Designing an antibody Fv against the chromophore lyase CpcT/CpeT

The target is chromophore lyase CpcT/CpeT from Paulinella chromatophora: MSASLSQLVHQLSARFNNQQQAFDNPPLYAHIVVNCRPLVHLLPGSLLIEQSYAMDPLKPYRIRVLRAQTRDEKLIIFSYSLSDEQKYWGSVYEPERMLKIEEKDLQAIEGCNYIVRKKNSNFIGEVEPGCRCLVDRKGVTTYIVSKFELTNKGEMRTLDRGHNPVTHEQLWGSLGGVFEFNRTTDFSKEIPYDWIEEWKK

The starting Fv, numbered sequentially along each chain, is: VH: QVQLVQSGSELKKPGASVKVSCKASGYTFTSYDMNWVRQAPGQGLEWMGWINPRTGDTTYAQGFTGRFVFSLDTSVSTAYLQISSLKAEDTAVYYCAREFWSGYEDFDYWGQGTLVTVSS VL: DIQLTQSPSFLSASVGDRVTITCRASQGIDYYLAWYQQKPGKAPKLLIYDASYLQSGVPSRFSGSGSGTEFTLTISSLQPEDFATYYCQQYNNWPTFGGGTKVEIK

The predicted pose of the binder on its target:
């Protein structure tokens, strides 16, 4: 399990881009950049993630802190929001600004953790059950069904859907396709060796 | 709109072979694994295995590792099931089914089914 | 392999009834369970995935619950189009299906 946790954090530590998909399939897929980068001064497994449209990389539509851990023999990615999110927009491009994020700035997001399985050489994750990962979109509260796949070749595939919390009907999200990202920048060498040593214990 | 269209029913004698096709449309064929599911007359559903359309890699369920062969033609977004040395107990409806999500075998779209009847 | 036991295997109900179908797994499968509806001569249709999430286009009268080894599908007010056979299916490991529950008009 410790080898899988290390591999998961290594494969997550990258910039991802769906440029090929977006250019080949307009207007079906927005052009998205996902940056996921180690927060080396925080607890082991901590990553800053910023998701943005490629045309507005410094204005992410989502910024979170993730923390990958092993819990009860399962791989879990815990999700945290940041106090005053706009203060940290674009920090994923500026390591000195990332260092200013402190543990006290993190607020656990109830119901939004990812349960991760390793299948063959790929990691497959999905939001924990309970229909409790709530997001407001256009004045409507939905719960998110979110899935991702990471390959050992640097591919990432994602699917996000929003559902009515009472009726469970899908209210938004693609019905026709999965976002397909390629790894464009590798941040895995920034992972502290102290984290790797801690996971071996 | 996602659609899986299978080839028509087949009547075969024991010992013959059959090849069932499943043509996909309305989605990126290489993004989702293709699965095969069998339903004998009056019986429940039985998963036969999957094929990865990106790599051609296959996995066969226990009991389907001999006479059953999955294949693809990605140029026409089509999956195939070939059954050789047909036996009477191979009489069933055969479905292709798309995985809802890669690596999880919950199936969100199914072909209409192909009845294969094997009788002397 | 993980065995799924559905109960009941058959039930008779009237339009408007609340219907509950149970699926029990031989070992823990967390929430990796789907429910399908199959009408005679038709392919199965996915209703519920990951135990409780409603598939797009499925009416809200369908709901799923459970985790671990015991799961339920509920139809809150049975409609004429709901008379069918229902299957549970797990995907914690190699997929296996339950034996089915046939719902018929009373």
């Amino acid at each position: 399990m410790s080898a899988s946790l290390s591999q998961l954090v290594h494969q997550l530590s990258a910039r991802f881009n769906n440029q090929q998909q977006a250019f080949d399939n307009p207007p079906l897929y927005a052009h998205i950049v996902v940056n996921c980068r180690p927060l080396v001064h925080l607890l082991p497994g901590s990553l800053l993630i910023e998701q943005s449209y490629a045309m507005d990389p410094l204005k992410p539509y989502r910024i979170r802190v993730l923390r990958a851990q092993t819990r009860d023999e399962k791989l879990i990615i815990f999700s945290y929001s940041l106090s005053d999110e706009q203060k940290y927009w674009g920090s994923v491009y500026e390591p000195e600004r990332m260092l200013k994020i402190e543990e006290k700035d993190l607020q656990a997001i109830e119901g939004c953790n990812y349960i991760v399985r390793k299948k063959n050489s790929n990691f497959i994750g999905e939001v924990e059950p309970g229909c409790r990962c709530l997001v407001d979109r256009k004045g409507v509260t939905t719960y998110i069904v979110s899935k991702f796949e990471l390959t050992n070749k640097g591919e990432m595939r994602t699917l996000d859907r929003g559902h009515n919390p009472v009726t469970h009907e899908q209210l938004w999200g693609s019905l026709g396709g999965v976002f397909e990202f390629n790894r464009t920048t590798d941040f895995s060498k920034e992972i502290p060796y102290d984290w790797i040593e801690e996971w071996k214990k | 709109q996602v659609q899986l269209v299978q080839s028509g029913s087949e009547l075969k004698k024991p010992g013959a072979s059959v090849k069932v096709s499943c043509k996909a449309s309305g989605y990126t064929f290489t993004s989702y694994d293709m699965n095969w599911v069998r339903q004998a007359p009056g019986q429940g559903l039985e998963w036969m295995g999957w094929i990865n359309p990106r790599t051609g890699d296959t996995t066969y369920a226990q009991g389907f590792t001999g006479r059953f062969v999955f294949s693809l033609d990605t140029s026409v977004s089509t999956a195939y099931l070939q059954i050789s040395s047909l036996k009477a107990e191979d009489t069933a409806v055969y479905y292709c089914a798309r995985e809802f999500w890669s690596g999880y075998e919950d199936f969100d779209y199914w072909g209409q089914g192909t009845l294969v009847t094997v009788s002397s | 392999d993980i065995q799924l036991t559905q109960s009941p295997s058959f039930l008779s109900a009237s339009v408007g009834d609340r219907v509950t179908i149970t699926c029990r797994a031989s070992q823990g499968i967390d929430y990796y369970l789907a429910w399908y509806q199959q009408k005679p001569g038709k392919a199965p249709k996915l209703l519920i995935y990951d135990a409780s999430y409603l598939q797009s286009g499925v009416p809200s009268r369908f709901s799923g619950s459970g985790s671990g080894t015991e799961f339920t599908l509920t139809i809150s007010s049975l409609q004429p189009e709901d008379f069918a056979t229902y299957y549970c299916q797990q995907y914690n490991n190699w997929p296996t299906f339950g034996g089915g529950t046939k719902v018929e008009i009373k």

All structures and binding effects described here are computed, and none has been measured.

Let's talk first about heavy-chain F100W and W101Y with light-chain D50K. The starting design, our initial reference, cannot be placed reliably on the target, so the old residues have no contacts to read. The set leaves predicted binding just as poor. The variant cannot be placed either, and is dropped.

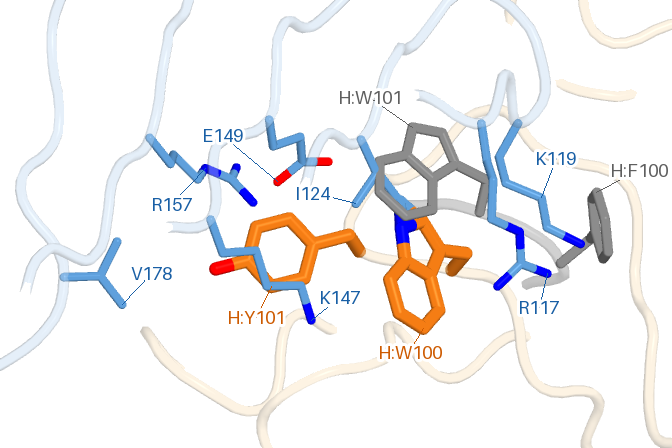
Heavy-chain W101Y and F100W near target I124, K147 and R157, with the old binder overlaid on the new pose, old side chains gray, new ones orange and target residues blue. These views use one predicted model apiece and draw its polar contacts as dashes; the text follows the consensus of the predictions, so the two can differ.

Round 2 tries heavy-chain Y32L, again with no dependable contacts for the old residue. Incorporating it is not expected to alter affinity. There is still no settled binding mode to interpret, and the reference stays.

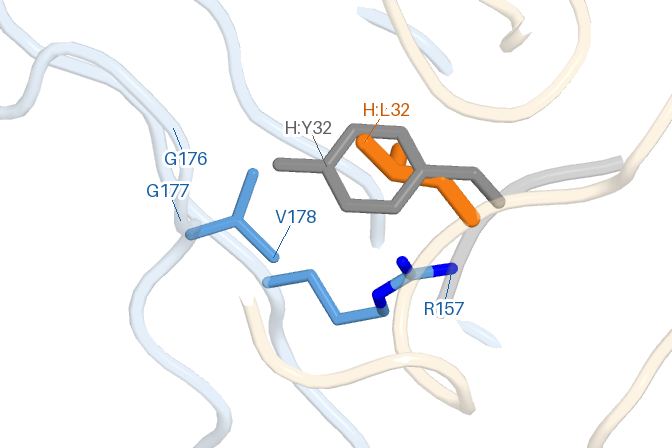
Heavy-chain Y32L with target R157, G176, G177 and V178.

Round 3 makes light-chain D50Y and Y53T in CDR-L2, where neither old residue has known partners. The binder with this pair is predicted to outbind the reference by a wide margin, and it becomes the new reference. The Fv now has a defined position. Light-chain Y50 lies against target E126, E128 and P129 and hydrogen-bonds to the V127 backbone, while light-chain T53 rests on target C131. Removing an aspartate from beside target glutamates plausibly relieves repulsion, although either substitution could contribute.

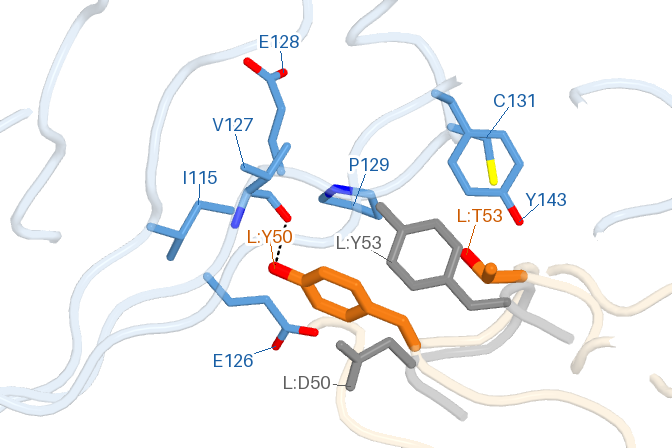
Light-chain D50Y and Y53T with target E126, V127, E128, P129 and C131.

Round 4 pairs heavy-chain G103D, at a glycine with no lasting contact, with light-chain Y50D, which removes the tyrosine lying along target E126 to P129. Set against the reference, this pair falls far short in predicted binding and is discarded. The defined pose is lost even with light-chain T53 present. That fits repulsion at the acidic patch, though replacing a flexible CDR-H3 glycine may also hurt.

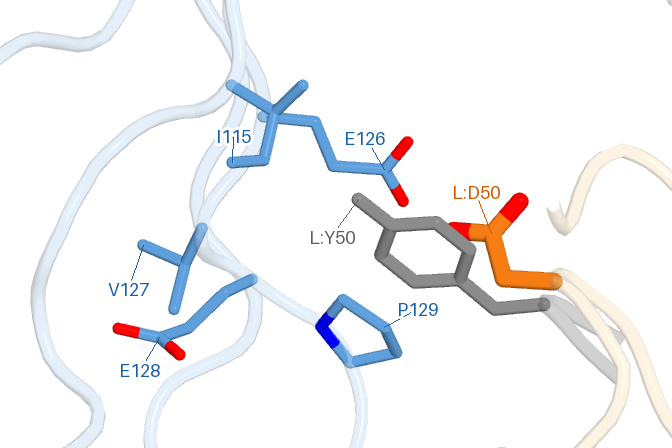
Light-chain Y50D with target E126, V127, E128 and P129.

Consider next heavy-chain R54Y and F100Y with light-chain Y31W and Y50R. Heavy-chain R54 touches target R157, and heavy-chain F100 sits against target K147, R157, L159 and V178. Both light-chain tyrosines meet target P129. The set badly hurts predicted binding and is rejected. No reliable pose remains, and with so many contacts disturbed together, no single substitution can be blamed.

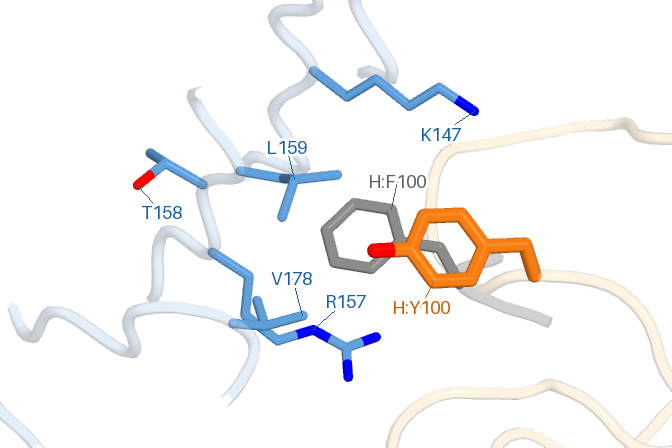
Heavy-chain F100Y with target K147, R157, L159 and V178.

Round 6 tests heavy-chain F100D alone, replacing the ring that lies on target L159, V178, K147 and R157. Incorporating it is expected to reduce affinity sharply, so F100 stays. The variant no longer docks convincingly. A short, charged aspartate probably cannot cover the nonpolar surface offered by leucine, valine and the long stems of lysine and arginine, whatever the attraction of their charged tips.

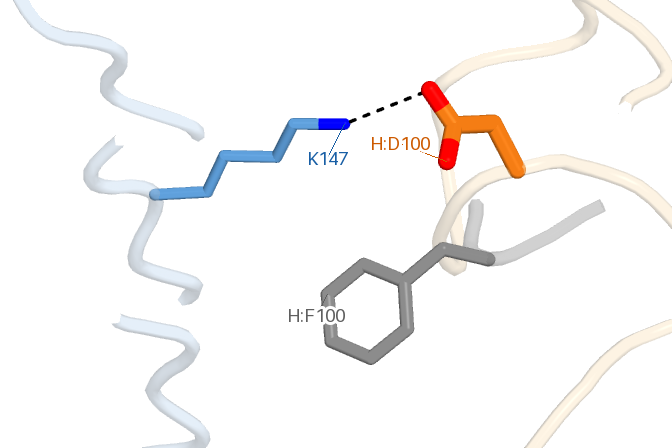
Heavy-chain F100D near target K147, with the old binder overlaid on the new pose.

Round 7 combines heavy-chain T28F and Y104E with light-chain Y32Q and L54T. Heavy-chain T28 hydrogen-bonds to target Y29, and heavy-chain Y104 covers target K119 and I124 while its backbone bonds to R117. Light-chain Y32 and L54 touch target R117 and H168, respectively. The binder with these substitutions is predicted to underperform the reference severely and is set aside. Heavy-chain E104 forms salt bridges with target R117 and K147 but also approaches the like-charged E126. The pose shifts, and heavy-chain S31 loses target R157, V178 and E180. The new salt bridges apparently cannot offset the wider disruption.

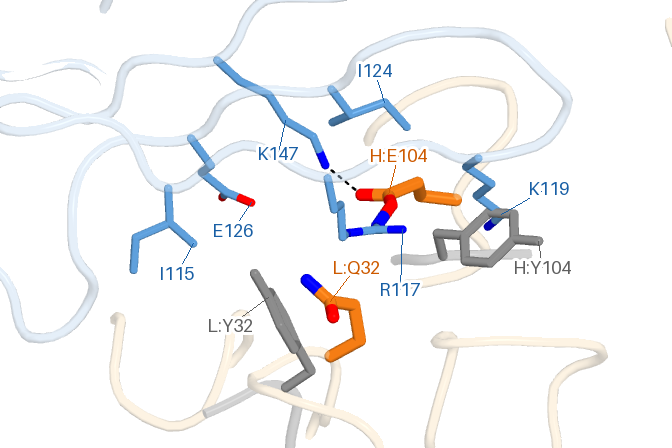
Heavy-chain Y104E and light-chain Y32Q with target R117, K119, I124, E126 and K147.

Round 8 changes CDR-H3 with heavy-chain E99G, F100W, W101F, S102G and D106E. Of the old residues, F100 occupies the patch around target L159, W101 spans target I124 to E126, K147 and E149, and the others make little or no contact. In the predictions, this set outperforms the reference and replaces it. Heavy-chain W100 meets target K147, L159 and R161. Heavy-chain F101 lies across target K147 to E149, R157 to L159 and V178, with a backbone hydrogen bond to K147. The smaller ring and new glycines may let the loop settle onto these strands, but their effects cannot be separated from the rest.

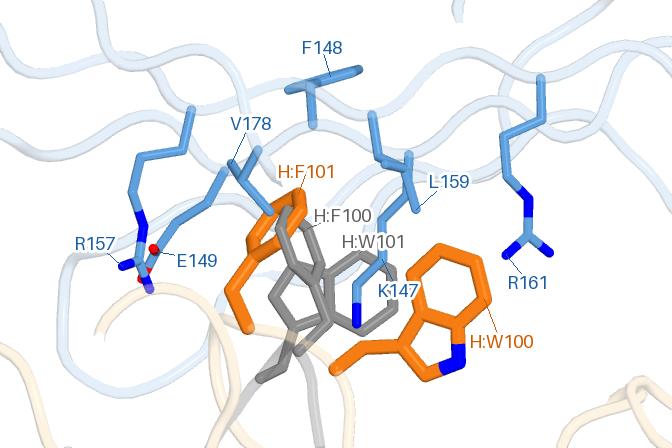
Heavy-chain W101F and F100W with target K147, E149, R157, L159 and R161.

Let's turn to light-chain Q55E, where the glutamine only grazes target H168. It hardly changes predicted binding and is not kept. The glutamate just brushes target R161. Elsewhere, the heavy chain gains contact with target L175 and loses others, including a salt bridge to target E180, so the changes may simply balance.

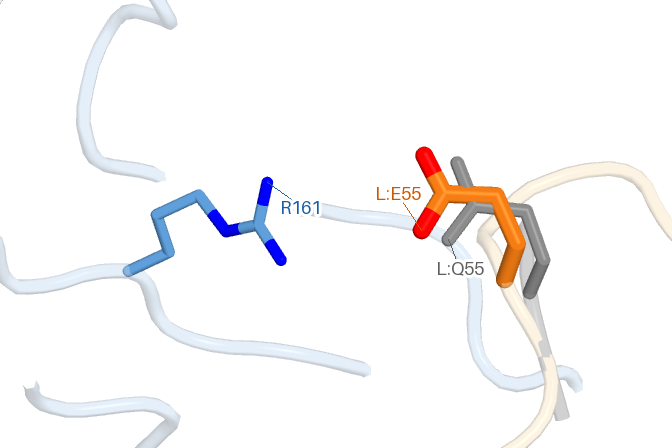
Light-chain Q55E with target R161.

Round 10 makes heavy-chain W100F and light-chain N92D. The tryptophan touches target K147, L159 and R161, and the asparagine's backbone hydrogen-bonds to target K119. Incorporating the pair is expected to boost affinity, and both are carried into the reference. Heavy-chain F100 regains target R157 and V178, heavy-chain S31 bonds to target R157 again, and heavy-chain R54 moves its salt bridge from target E180 to E149. Light-chain D92 keeps the backbone bond. Phenylalanine may fit more neatly, and aspartate may suit the nearby lysine, but neither is tested alone.

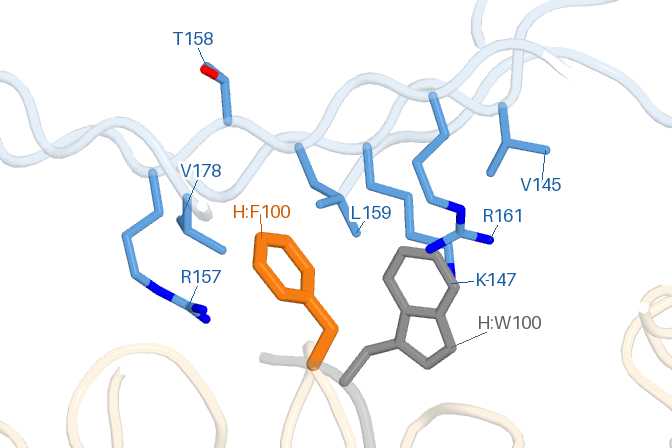
Heavy-chain W100F with target K147, R157, L159, R161 and V178.

Round 11 joins heavy-chain F100W to light-chain Y91E. The phenylalanine holds the patch just described, and the tyrosine's backbone bonds to target R117. The binder with both is predicted to trail the reference by a large margin and is dropped. Heavy-chain W100 again trades target R157 and V178 for R161, and heavy-chain S31 and R54 also lose target R157. Light-chain E91 makes backbone bonds to target R117 and K119. Since tryptophan is tolerated in round 8, suspicion falls partly on the glutamate, though its contacts do not explain the loss.

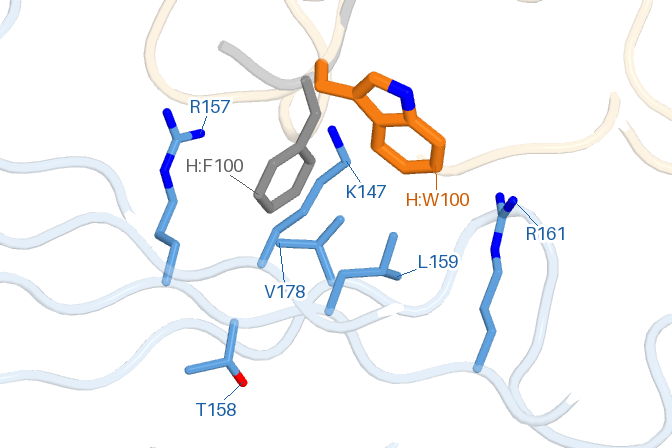
Heavy-chain F100W with target K147, R157, L159, R161 and V178.

Round 12 brings heavy-chain F101H with light-chain Y50N and L54S. The phenylalanine touches target I124 and K147 to E149, the tyrosine target E126 to P129, and the leucine target H168. This set roughly matches the reference in predicted binding, so the reference stands. Heavy-chain H101 keeps target I124 and K147 and hydrogen-bonds to the F148 backbone. Light-chain N50 bonds to target E126, and light-chain S54 still meets target H168. Polar bonds may compensate for lost packing, suggesting that light-chain position 50 needs neutrality more than a ring.

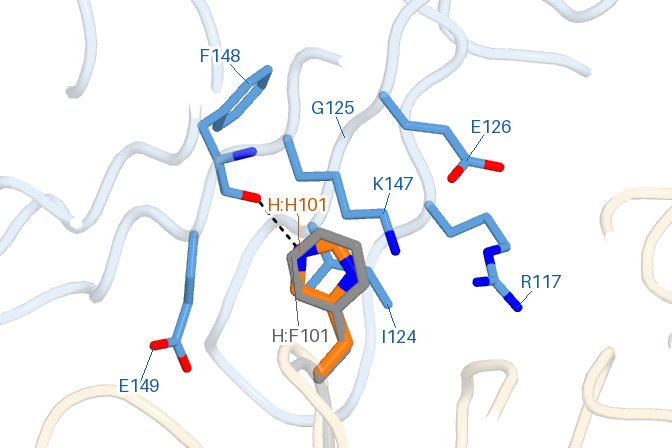
Heavy-chain F101H with target I124, K147, F148 and E149.

Now take heavy-chain F101Y with light-chain D92N and W94H. The phenylalanine sits between target I124 and E149, the aspartate's backbone bonds to target K119, and the tryptophan has no persistent partner. The set hurts predicted binding slightly and is not adopted. Heavy-chain Y101 hydrogen-bonds to target N122 and the K119 backbone but leaves K147 and F148, while light-chain N92 keeps its backbone bond. The displaced ring or the lost negative charge could account for the small cost.

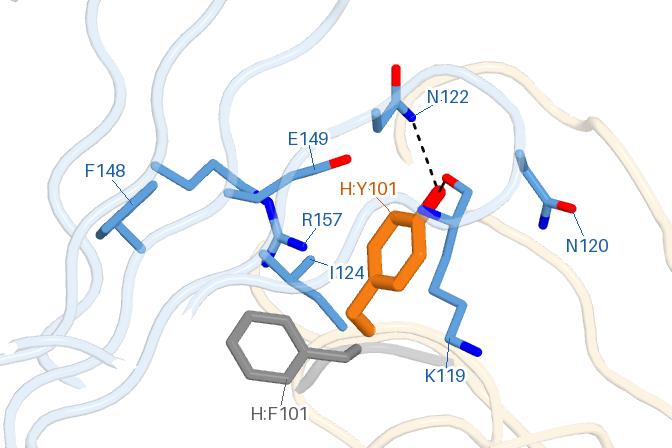
Heavy-chain F101Y with target K119, N122, I124 and E149.

Round 14 makes only heavy-chain F101Y and light-chain D92N, starting from the same contacts. Incorporating them is expected to reduce affinity slightly, leaving the reference in place. Heavy-chain Y101 touches target I124 and E149 but again misses K147 and F148, and the light-chain N92 backbone bonds to target R117 and K119. The similar outcome suggests that light-chain W94H matters little, though it cannot separate these two substitutions.

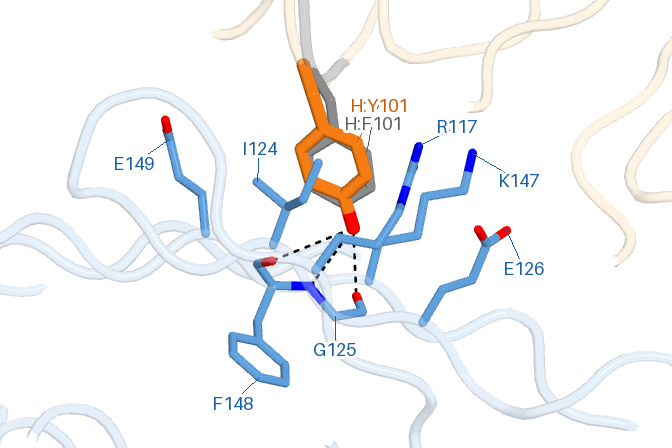
Heavy-chain F101Y with target I124, K147, F148 and E149.

The best design is that of round 10, predicted to bind far better than the start, with a confidently modelled interface. It carries heavy-chain E99G, W101F, S102G and D106E and light-chain D50Y, Y53T and N92D.

Its sequence is: VH: QVQLVQSGSELKKPGASVKVSCKASGYTFTSYDMNWVRQAPGQGLEWMGWINPRTGDTTYAQGFTGRFVFSLDTSVSTAYLQISSLKAEDTAVYYCARGFFGGYEEFDYWGQGTLVTVSS VL: DIQLTQSPSFLSASVGDRVTITCRASQGIDYYLAWYQQKPGKAPKLLIYYASTLQSGVPSRFSGSGSGTEFTLTISSLQPEDFATYYCQQYDNWPTFGGGTKVEIK

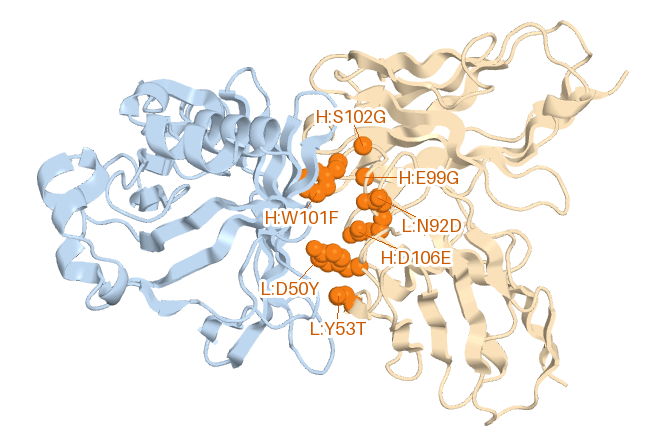
The whole complex, with the target pale blue, the binder pale orange and side chains that differ from the start as orange spheres.

The predictions favor a binder that lays CDR-H3 rings across the target's strands. Heavy-chain position 100 does best with phenylalanine against target K147, R157, L159 and V178, with tryptophan workable in some settings. Heavy-chain position 101 suits a compact ring, phenylalanine or possibly histidine, against target I124 and K147. Light-chain position 50 appears to want a neutral hydrogen-bonding residue, tyrosine or asparagine, beside target E126 and E128, accompanied here by light-chain T53. Around this core, acidic side chains face target lysines: heavy-chain E105 and E106 pair with K147, light-chain D30 pairs with K74, and light-chain D92 lies near K119.

The predictions argue most directly against aspartate at heavy-chain position 100. Less certainly, because other substitutions accompany them, they disfavor charge at light-chain position 50 and glutamate in place of heavy-chain Y104 or light-chain Y91. Even beside the target's basic residues, they favor keeping aromatic side chains over trading them for an opposite charge.